# Replacing residues in a minibinder against thioredoxin

The target is thioredoxin: MTEAIEHVYDVLGSKIENEVEAGKRYFLKLEKNNCGQCLMLGMAIAEYVEDEKSIKVISANIDDPAFTGPTGNRDLFDAVLADDIRAFPTLLLMEGETVLSRHTGVLTEDDLHDIAKGDS

The starting design is a 73-residue helical minibinder: QSFIEFVLDFLARIARNGDGDVSVEQLEVFKFAFKRLKKRYERSDDEEERRRLRRALVLVAIVYEYFYRRVYQ

Predicted complex (target, then binder):
């Protein structure tokens, strides 16, 4: 149980460390398969990153086998997310391991700019 | 990568999987895509970008109408 959770966070944390310079803010998109709102948020993010290069957007799909591990720890991962993340998509503004703000559902490119400036 | 490419990739995936049913949720994705493409087109003064946006808008509209009929017939 605990090892599966640590594996999930190790995979996600490693990706963050590889893509985000220490001390820099980033967006974390939590998504799943068969999710139309996740696709709409993805379009907004694609639009956003064309104009904004200073903030990275990291995506984590809970249905990706690499994310859930080979042991099928899906039920445990779902339980952890259900305690903290109950809707998909969820977009988190992050600094290190700190959640600065949390947003669920469809956002526009303009909304992303507002969130990054702190005008939520 | 780019917004236009993201939308075109989405359309291509739907076209390849055309045997599957298209849902009301998927029609909403097409509407969202069209709205964003149109806003970009109205604000763009780059002729190459405008040309790419015009093509993307037409493709989204054609695919939307095709699947609209399938959902609501």
């Amino acid at each position: 149980m605990t090892e599966a959770i640590e594996h999930v966070y190790d995979v996600l944390g490693s990706k963050i460390e590889n893509e985000v310079e220490a001390g820099k803010r980033y967006f974390l998109k939590l998504e799943k398969n068969n999710c139309g709102q996740c696709l709409m948020l993805g379009m907004a993010i694609a639009e956003y990153v064309e104009d904004e290069k200073s903030i990275k957007v990291i995506s984590a799909n809970i249905d990706d086998p690499a994310f859930t591990g080979p042991t099928g720890n899906r039920d445990l991962f779902d339980a952890v997310l259900a305690d903290d993340i109950r809707a998909f998509p969820t977009l988190l503004l992050m600094e290190g391991e700190t959640v600065l703000s949390r947003h669920t559902g469809v956002l526009t490119e303009d909304d992303l700019h507002d969130i990054a400036k702190g005008d939520s | 990568q780019s917004f236009i490419e993201f939308v075109l990739d989405f359309l291509a995936r739907i076209a390849r999987n055309g045997d599957g049913d298209v849902s009301v949720e998927q029609l909403e994705v097409f509407k969202f895509a069209f709205k964003r493409l149109k806003k970009r087109y109205e604000r763009s003064d780059d002729e190459e970008e405008r040309r790419r946006l015009r093509r993307a808008l037409v493709l989204v509209a054609i695919v939307y109408e095709y699947f609209y009929r399938r959902v609501y017939q």

The site is mostly helical. Target L39, M40, M43, A46 and V106 form a nonpolar patch, together with exposed backbone at G36 and G42. Beside it lies an acidic rim of E47, E50, D51, E109 and D110. The binder lays its first two helices across this surface.

All structures and effects here are computed rather than measured, each outcome coming from a comparison of predicted interfaces. Every trial is judged against the reference, the best design up to that point.

## Trial 1. Position 3

From what the model says, F to A at position 3 likely diminishes binding. In the reference, this helix 1 residue rests against target M43, A46 and E47 and makes a backbone hydrogen bond to E50. The variant cannot be placed reliably, presumably because a methyl group covers so little of the surface the ring occupied. F3 stays.

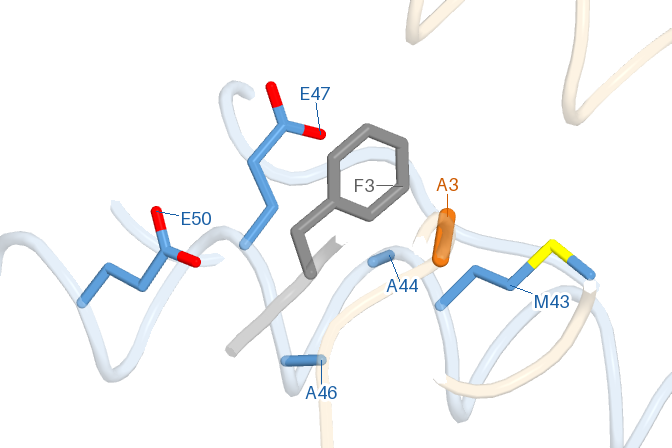
F to A at position 3 is overlaid on the reference pose, with the old side chain gray, the new one orange, and target M43, A44, A46, E47 and E50 blue. Only one of the repeated predictions is pictured each time, with dashes for its possible hydrogen bonds; the text follows the consensus of the predictions, so the two can differ.

## Trial 2. Position 18

Carrying G to A at position 18, the binder is predicted to attach about as firmly as before. Neither residue makes steady contact with the target from this part of helix 1. Alanine generally suits a helix better, but no benefit shows here, and the reference keeps G18.

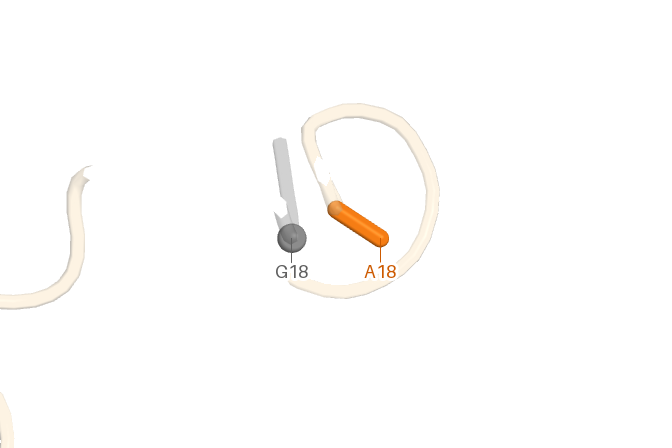
G to A at position 18 has no target residue near enough to draw.

## Trial 3. Positions 2 and 24

With S to I at position 2 and V to E at position 24, the modelled binder holds the target much as before. Binder S2 touches target E50, while I2 also reaches A46 and V49 and makes a backbone hydrogen bond to E50. Position 24 has no lasting contact either way. The added contacts bring no net gain, so neither replacement is kept.

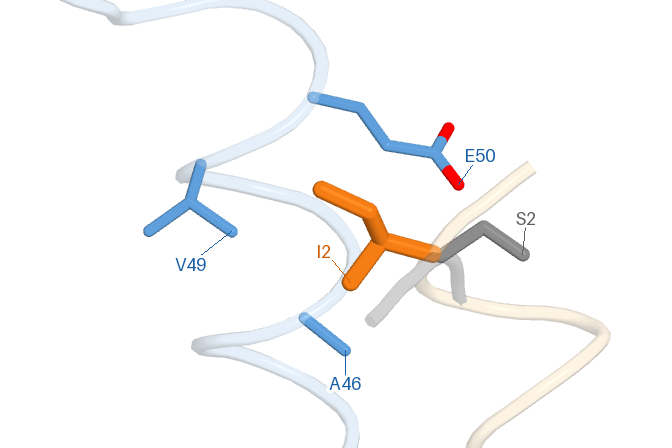
S to I at position 2 is shown with target A46, V49 and E50.

## Trial 4. Position 32

For F to M at position 32, predicted binding deteriorates. Binder F32, on helix 2, nestles among target M40, M43 and V106, whereas the variant finds no dependable fit. Methionine is also nonpolar, which suggests that the ring's breadth and rigidity matter. F32 is retained.

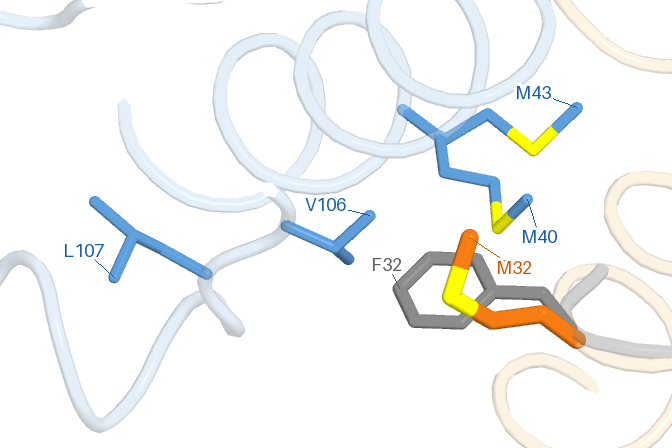
F to M at position 32 is overlaid on the reference pose beside target M40, M43, V106 and L107.

## Trial 5. Position 25

The model indicates that E to K at position 25 likely weakens binding. Binder E25, on helix 2, lies against target G36 and hydrogen bonds to its backbone. A carboxylate can accept a bond from a backbone amide and a lysine side chain cannot, which may explain why the variant's placement becomes uncertain. E25 stays.

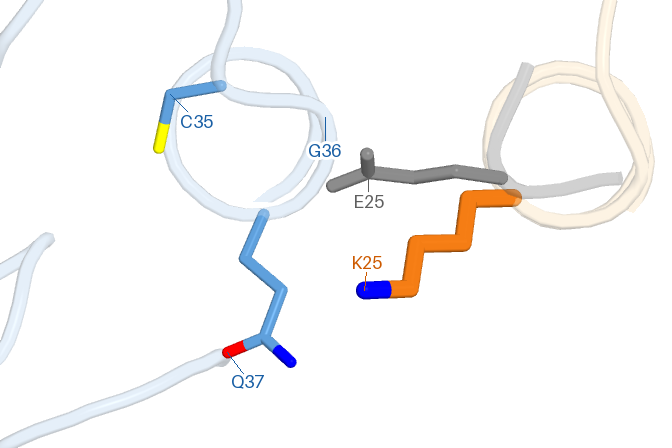
E to K at position 25 is laid onto the reference pose near target C35, G36 and Q37.

## Trial 6. Positions 28 and 32

Carrying E to W at position 28 and F to I at position 32, the binder is expected to attach less firmly. Binder E28 only grazes target M40, while F32 engages M40, M43 and V106. No convincing arrangement emerges for the variant. Losing the ring at 32 is a plausible cause given trial 4, though the bulky tryptophan could contribute. Both are dropped.

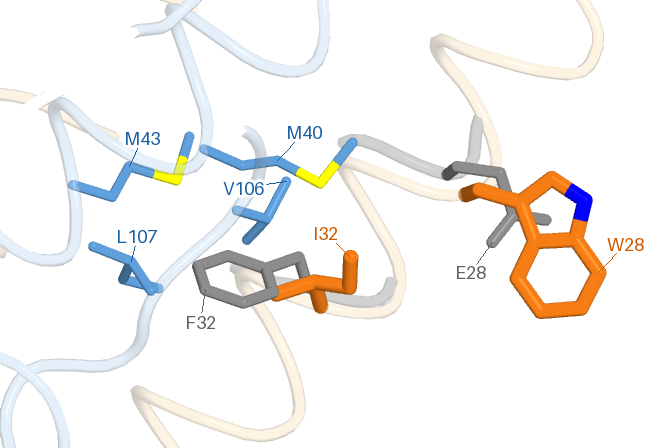
E to W at position 28 and F to I at position 32 are overlaid on the reference pose with target M40, M43, V106 and L107.

## Trial 7. Position 2

Once S to P at position 2 is made, computed binding remains about the same. The proline adds target A46 and V49 to serine's contact with E50, and binder F6 picks up target L39. Proline is often tolerated at the start of a helix, but extra nonpolar contact here again yields no advantage. S2 remains.

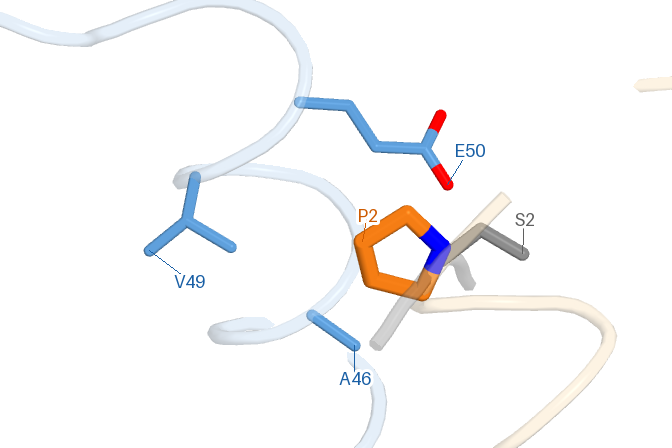
S to P at position 2 appears beside target A46, V49 and E50.

## Trial 8. Positions 6 and 7

For F to Y at position 6 with V to P at position 7, binding is predicted to decline. Binder F6 covers target G42, M43 and A46, and V7 meets M43, but the variant has no trustworthy placement. I suspect the proline, which at this depth in helix 1 would interrupt backbone hydrogen bonding, although the trial cannot separate the two replacements. The reference is unchanged.

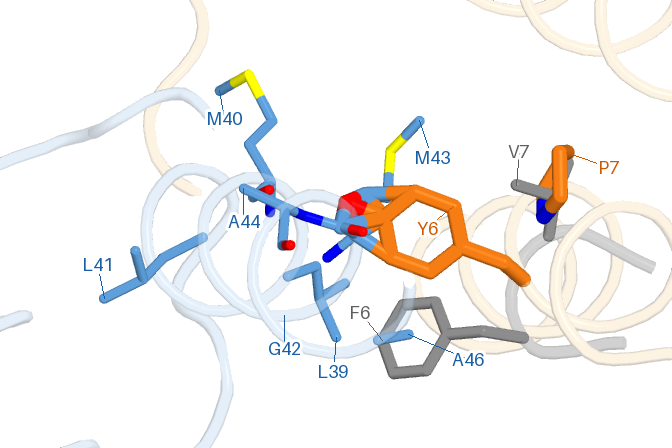
F to Y at position 6 and V to P at position 7 are shown with target residues including L39, G42, M43 and A46.

## Trial 9. Position 36

According to the model, R to E at position 36 likely diminishes binding. Binder R36, on helix 2, forms a salt bridge with target E47. Glutamate would turn that attraction into repulsion, a reasonable explanation for the variant's failure to settle on the target. R36 stays.

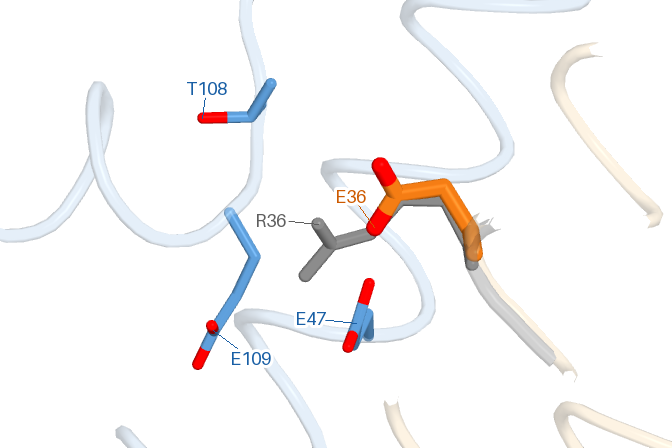
R to E at position 36 is overlaid on the reference pose near target E47, T108 and E109.

## Trial 10. Position 36

Carrying R to H at position 36, the binder is predicted to hold less firmly. Again its placement is unreliable. Histidine is shorter and mostly neutral, so giving up the bridge to target E47 appears costly even without a charge reversal. The reference keeps arginine.

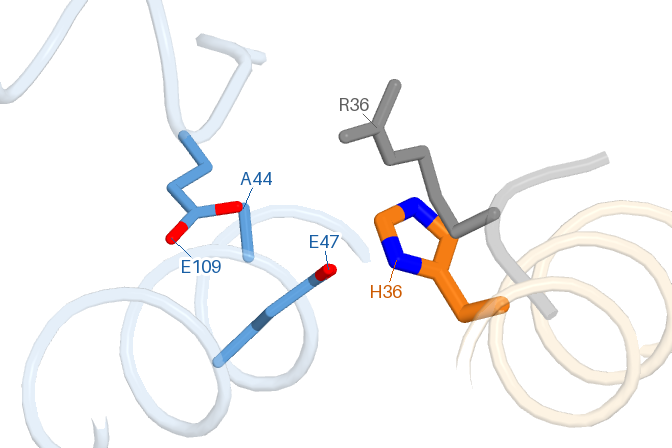
R to H at position 36 is shown with target A44, E47 and E109.

## Trial 11. Position 33

With A to P at position 33, the modelled binder binds more loosely. Binder A33 sits against target M43, and the variant lacks a well-defined bound position. Proline probably distorts helix 2 right beside F32 and a turn from R36. A33 is kept.

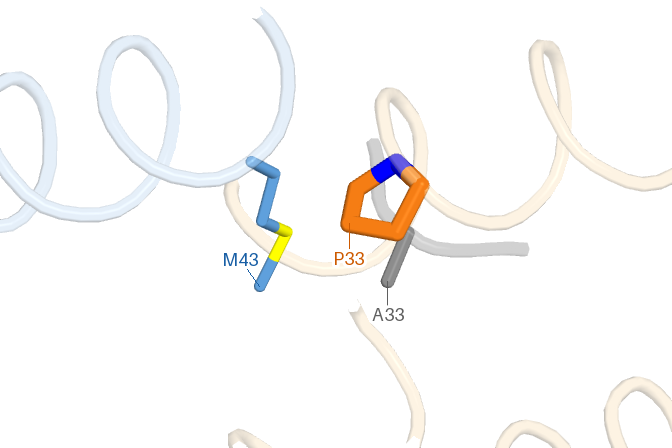
A to P at position 33 is laid onto the reference pose beside target M43.

## Trial 12. Position 1

For Q to Y at position 1, computed binding deteriorates. Binder Q1, just ahead of helix 1, merely brushes target A46, yet the variant cannot be positioned with confidence. So faint a contact does not explain the result. The tyrosine is discarded.

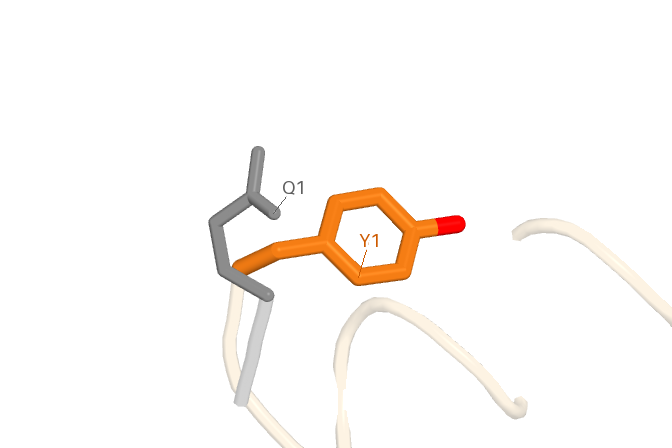
Q to Y at position 1 is shown with no target residue close enough to draw.

## Trial 13. Positions 4 and 32

The model suggests that I to D at position 4 with F to S at position 32 reduces binding. Binder I4 hardly reaches target E50, while F32 lies among M40, M43 and V106. The variant has no reliable fit. Serine would leave that nonpolar patch uncovered, and aspartate would bring like charge toward E50, so either could be responsible. Neither is kept.

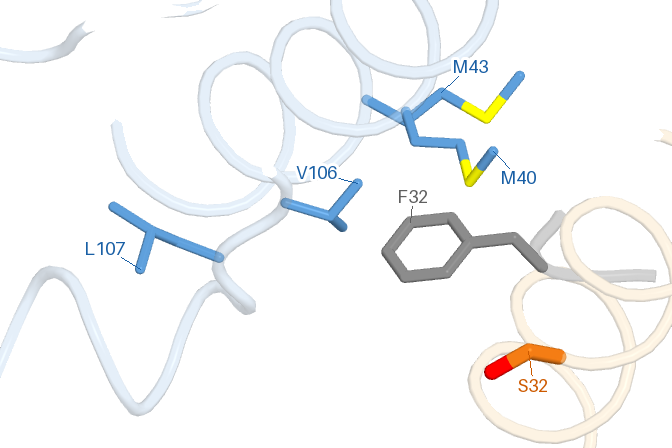
F to S at position 32 is overlaid on the reference pose with target M40, M43, V106 and L107.

## Trial 14. Positions 1 and 29

Carrying Q to V at position 1 and V to I at position 29, the binder is expected to attach less firmly. Binder Q1 skims target A46, and V29, on helix 2, fits against G36 and M40. Where the variant sits is uncertain. Isoleucine may crowd a close fit, but the terminal replacement could matter too. Both are set aside.

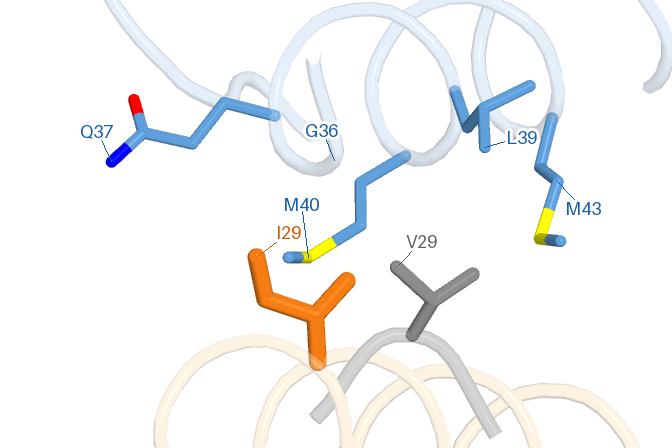
V to I at position 29 is laid onto the reference pose among target G36, Q37, L39, M40 and M43.

## Trial 15. Position 39

Once K to R at position 39 is made, the binder is predicted to bind more tightly. Binder K39, on helix 2, has no steady partner on the target, whereas R39 forms salt bridges with target E47 and D110. The charge is the same, so the gain probably comes from arginine's reach and its broad guanidinium group. This variant becomes the reference.

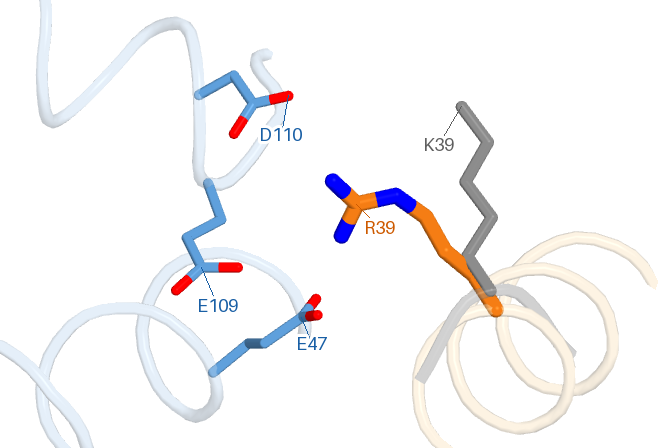
K to R at position 39 is shown with target E47, E109 and D110.

## Trial 16. Position 1

For Q to S at position 1, predicted binding improves. In the current reference, binder Q1 only grazes target V49. S1 hydrogen bonds to target E50, and binder S2 gains a bond to the backbone of target A46. A small polar residue seems to let the terminus settle against the target. S1 is carried forward with R39.

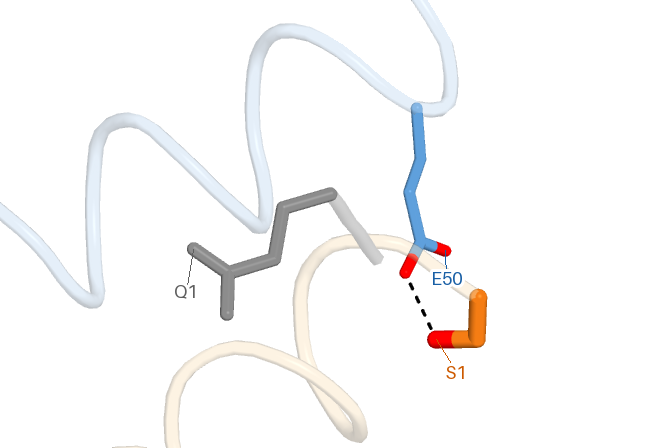
Q to S at position 1 is shown beside target E50, with the old binder laid onto the new pose.

## Trial 17. Position 40

From what the model says, R to F at position 40 likely diminishes binding severely. Binder R40, on helix 2, lies along target E47 and forms salt bridges with E47 and E50. The variant finds no credible placement, presumably because a nonpolar ring offers those carboxylates no partner. R40 stays.

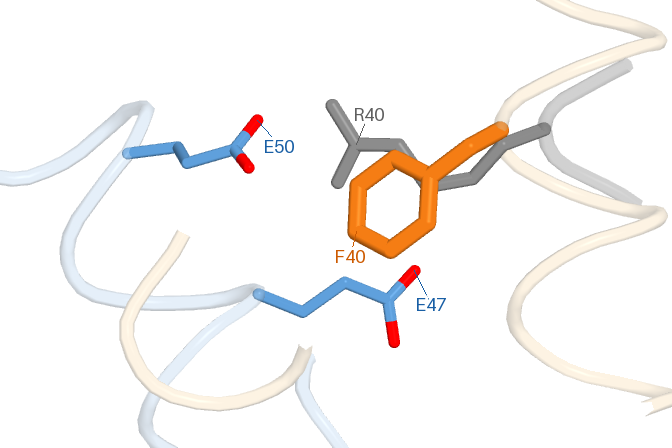
R to F at position 40 is overlaid on the reference pose near target E47 and E50.

## Trial 18. Positions 6 and 10

Carrying F to Y at position 6 and F to V at position 10, the binder is predicted to attach more firmly. Both helix 1 positions keep their target partners: G42, M43 and A46 for Y6, and L39 and M43 for V10. Binder L11 now meets target M43 and I14 meets L39, while F3 loses M43. Binder S2 trades its hydrogen bond to the target A46 backbone for one to E50.

The smaller valine may let helix 1 reseat, though neither replacement can be credited alone. Tyrosine's acceptance here also supports suspecting the proline in trial 8. Both replacements are kept.

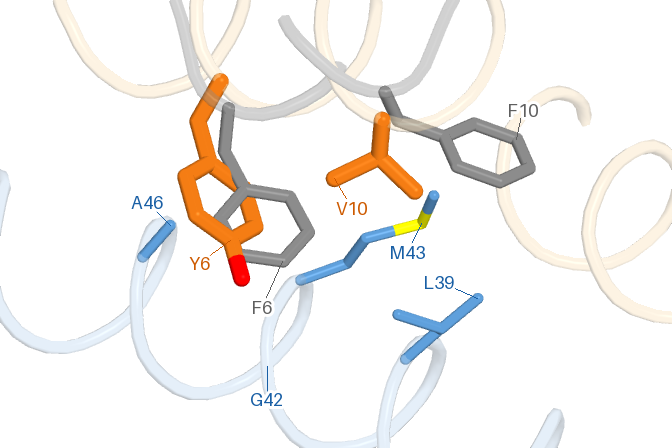
F to Y at position 6 and F to V at position 10 are shown with target L39, G42, M43 and A46.

## The final design and what the target wants

The best design comes from trial 18: SSFIEYVLDVLARIARNGDGDVSVEQLEVFKFAFKRLKRRYERSDDEEERRRLRRALVLVAIVYEYFYRRVYQ

It differs from the start by S1, Y6, V10 and R39. Its predicted binding is far better, and its interface is modelled with confidence.

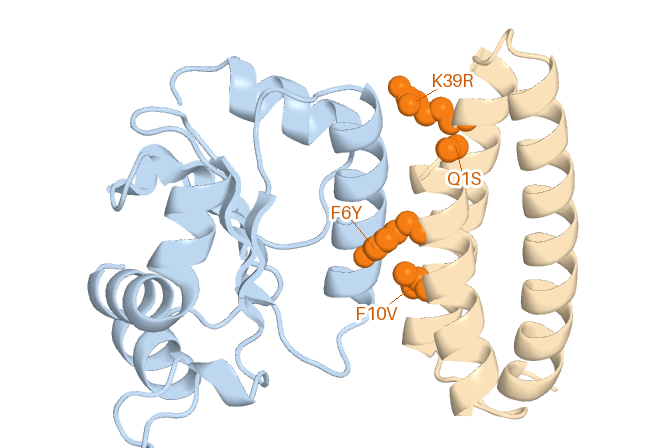
The final complex has the target pale blue and the binder pale orange, with side chains that differ from the start as orange spheres.

The predictions favor close nonpolar coverage of target L39, M40, M43 and their neighbors. The binder supplies aromatic rings at positions 3, 6 and 32, surrounded by aliphatic side chains at 7, 10, 11, 14, 29 and 33. Fit appears to count for more than bulk, since the best design has the smaller residue at 10.

Along the acidic rim, they favor arginine. In the final model, binder R36 pairs with target E47, R39 with E47, E109 and D110, and R40 with E47, E50 and D51. Hydrogen bonds secure the edges, from binder S1 and S2 to target E50 and from binder E25 to the backbone of target G36.

The predictions argue against removing the rings at binder positions 3 and 32, giving up positive charge at 36 or 40, placing lysine at 25 or tyrosine at 1, and putting proline inside either contact helix. Extra nonpolar contact at position 2 offers no evident gain. Binder E49, on helix 3, ends up near the like charge of target E50, a possible liability that these trials leave untested.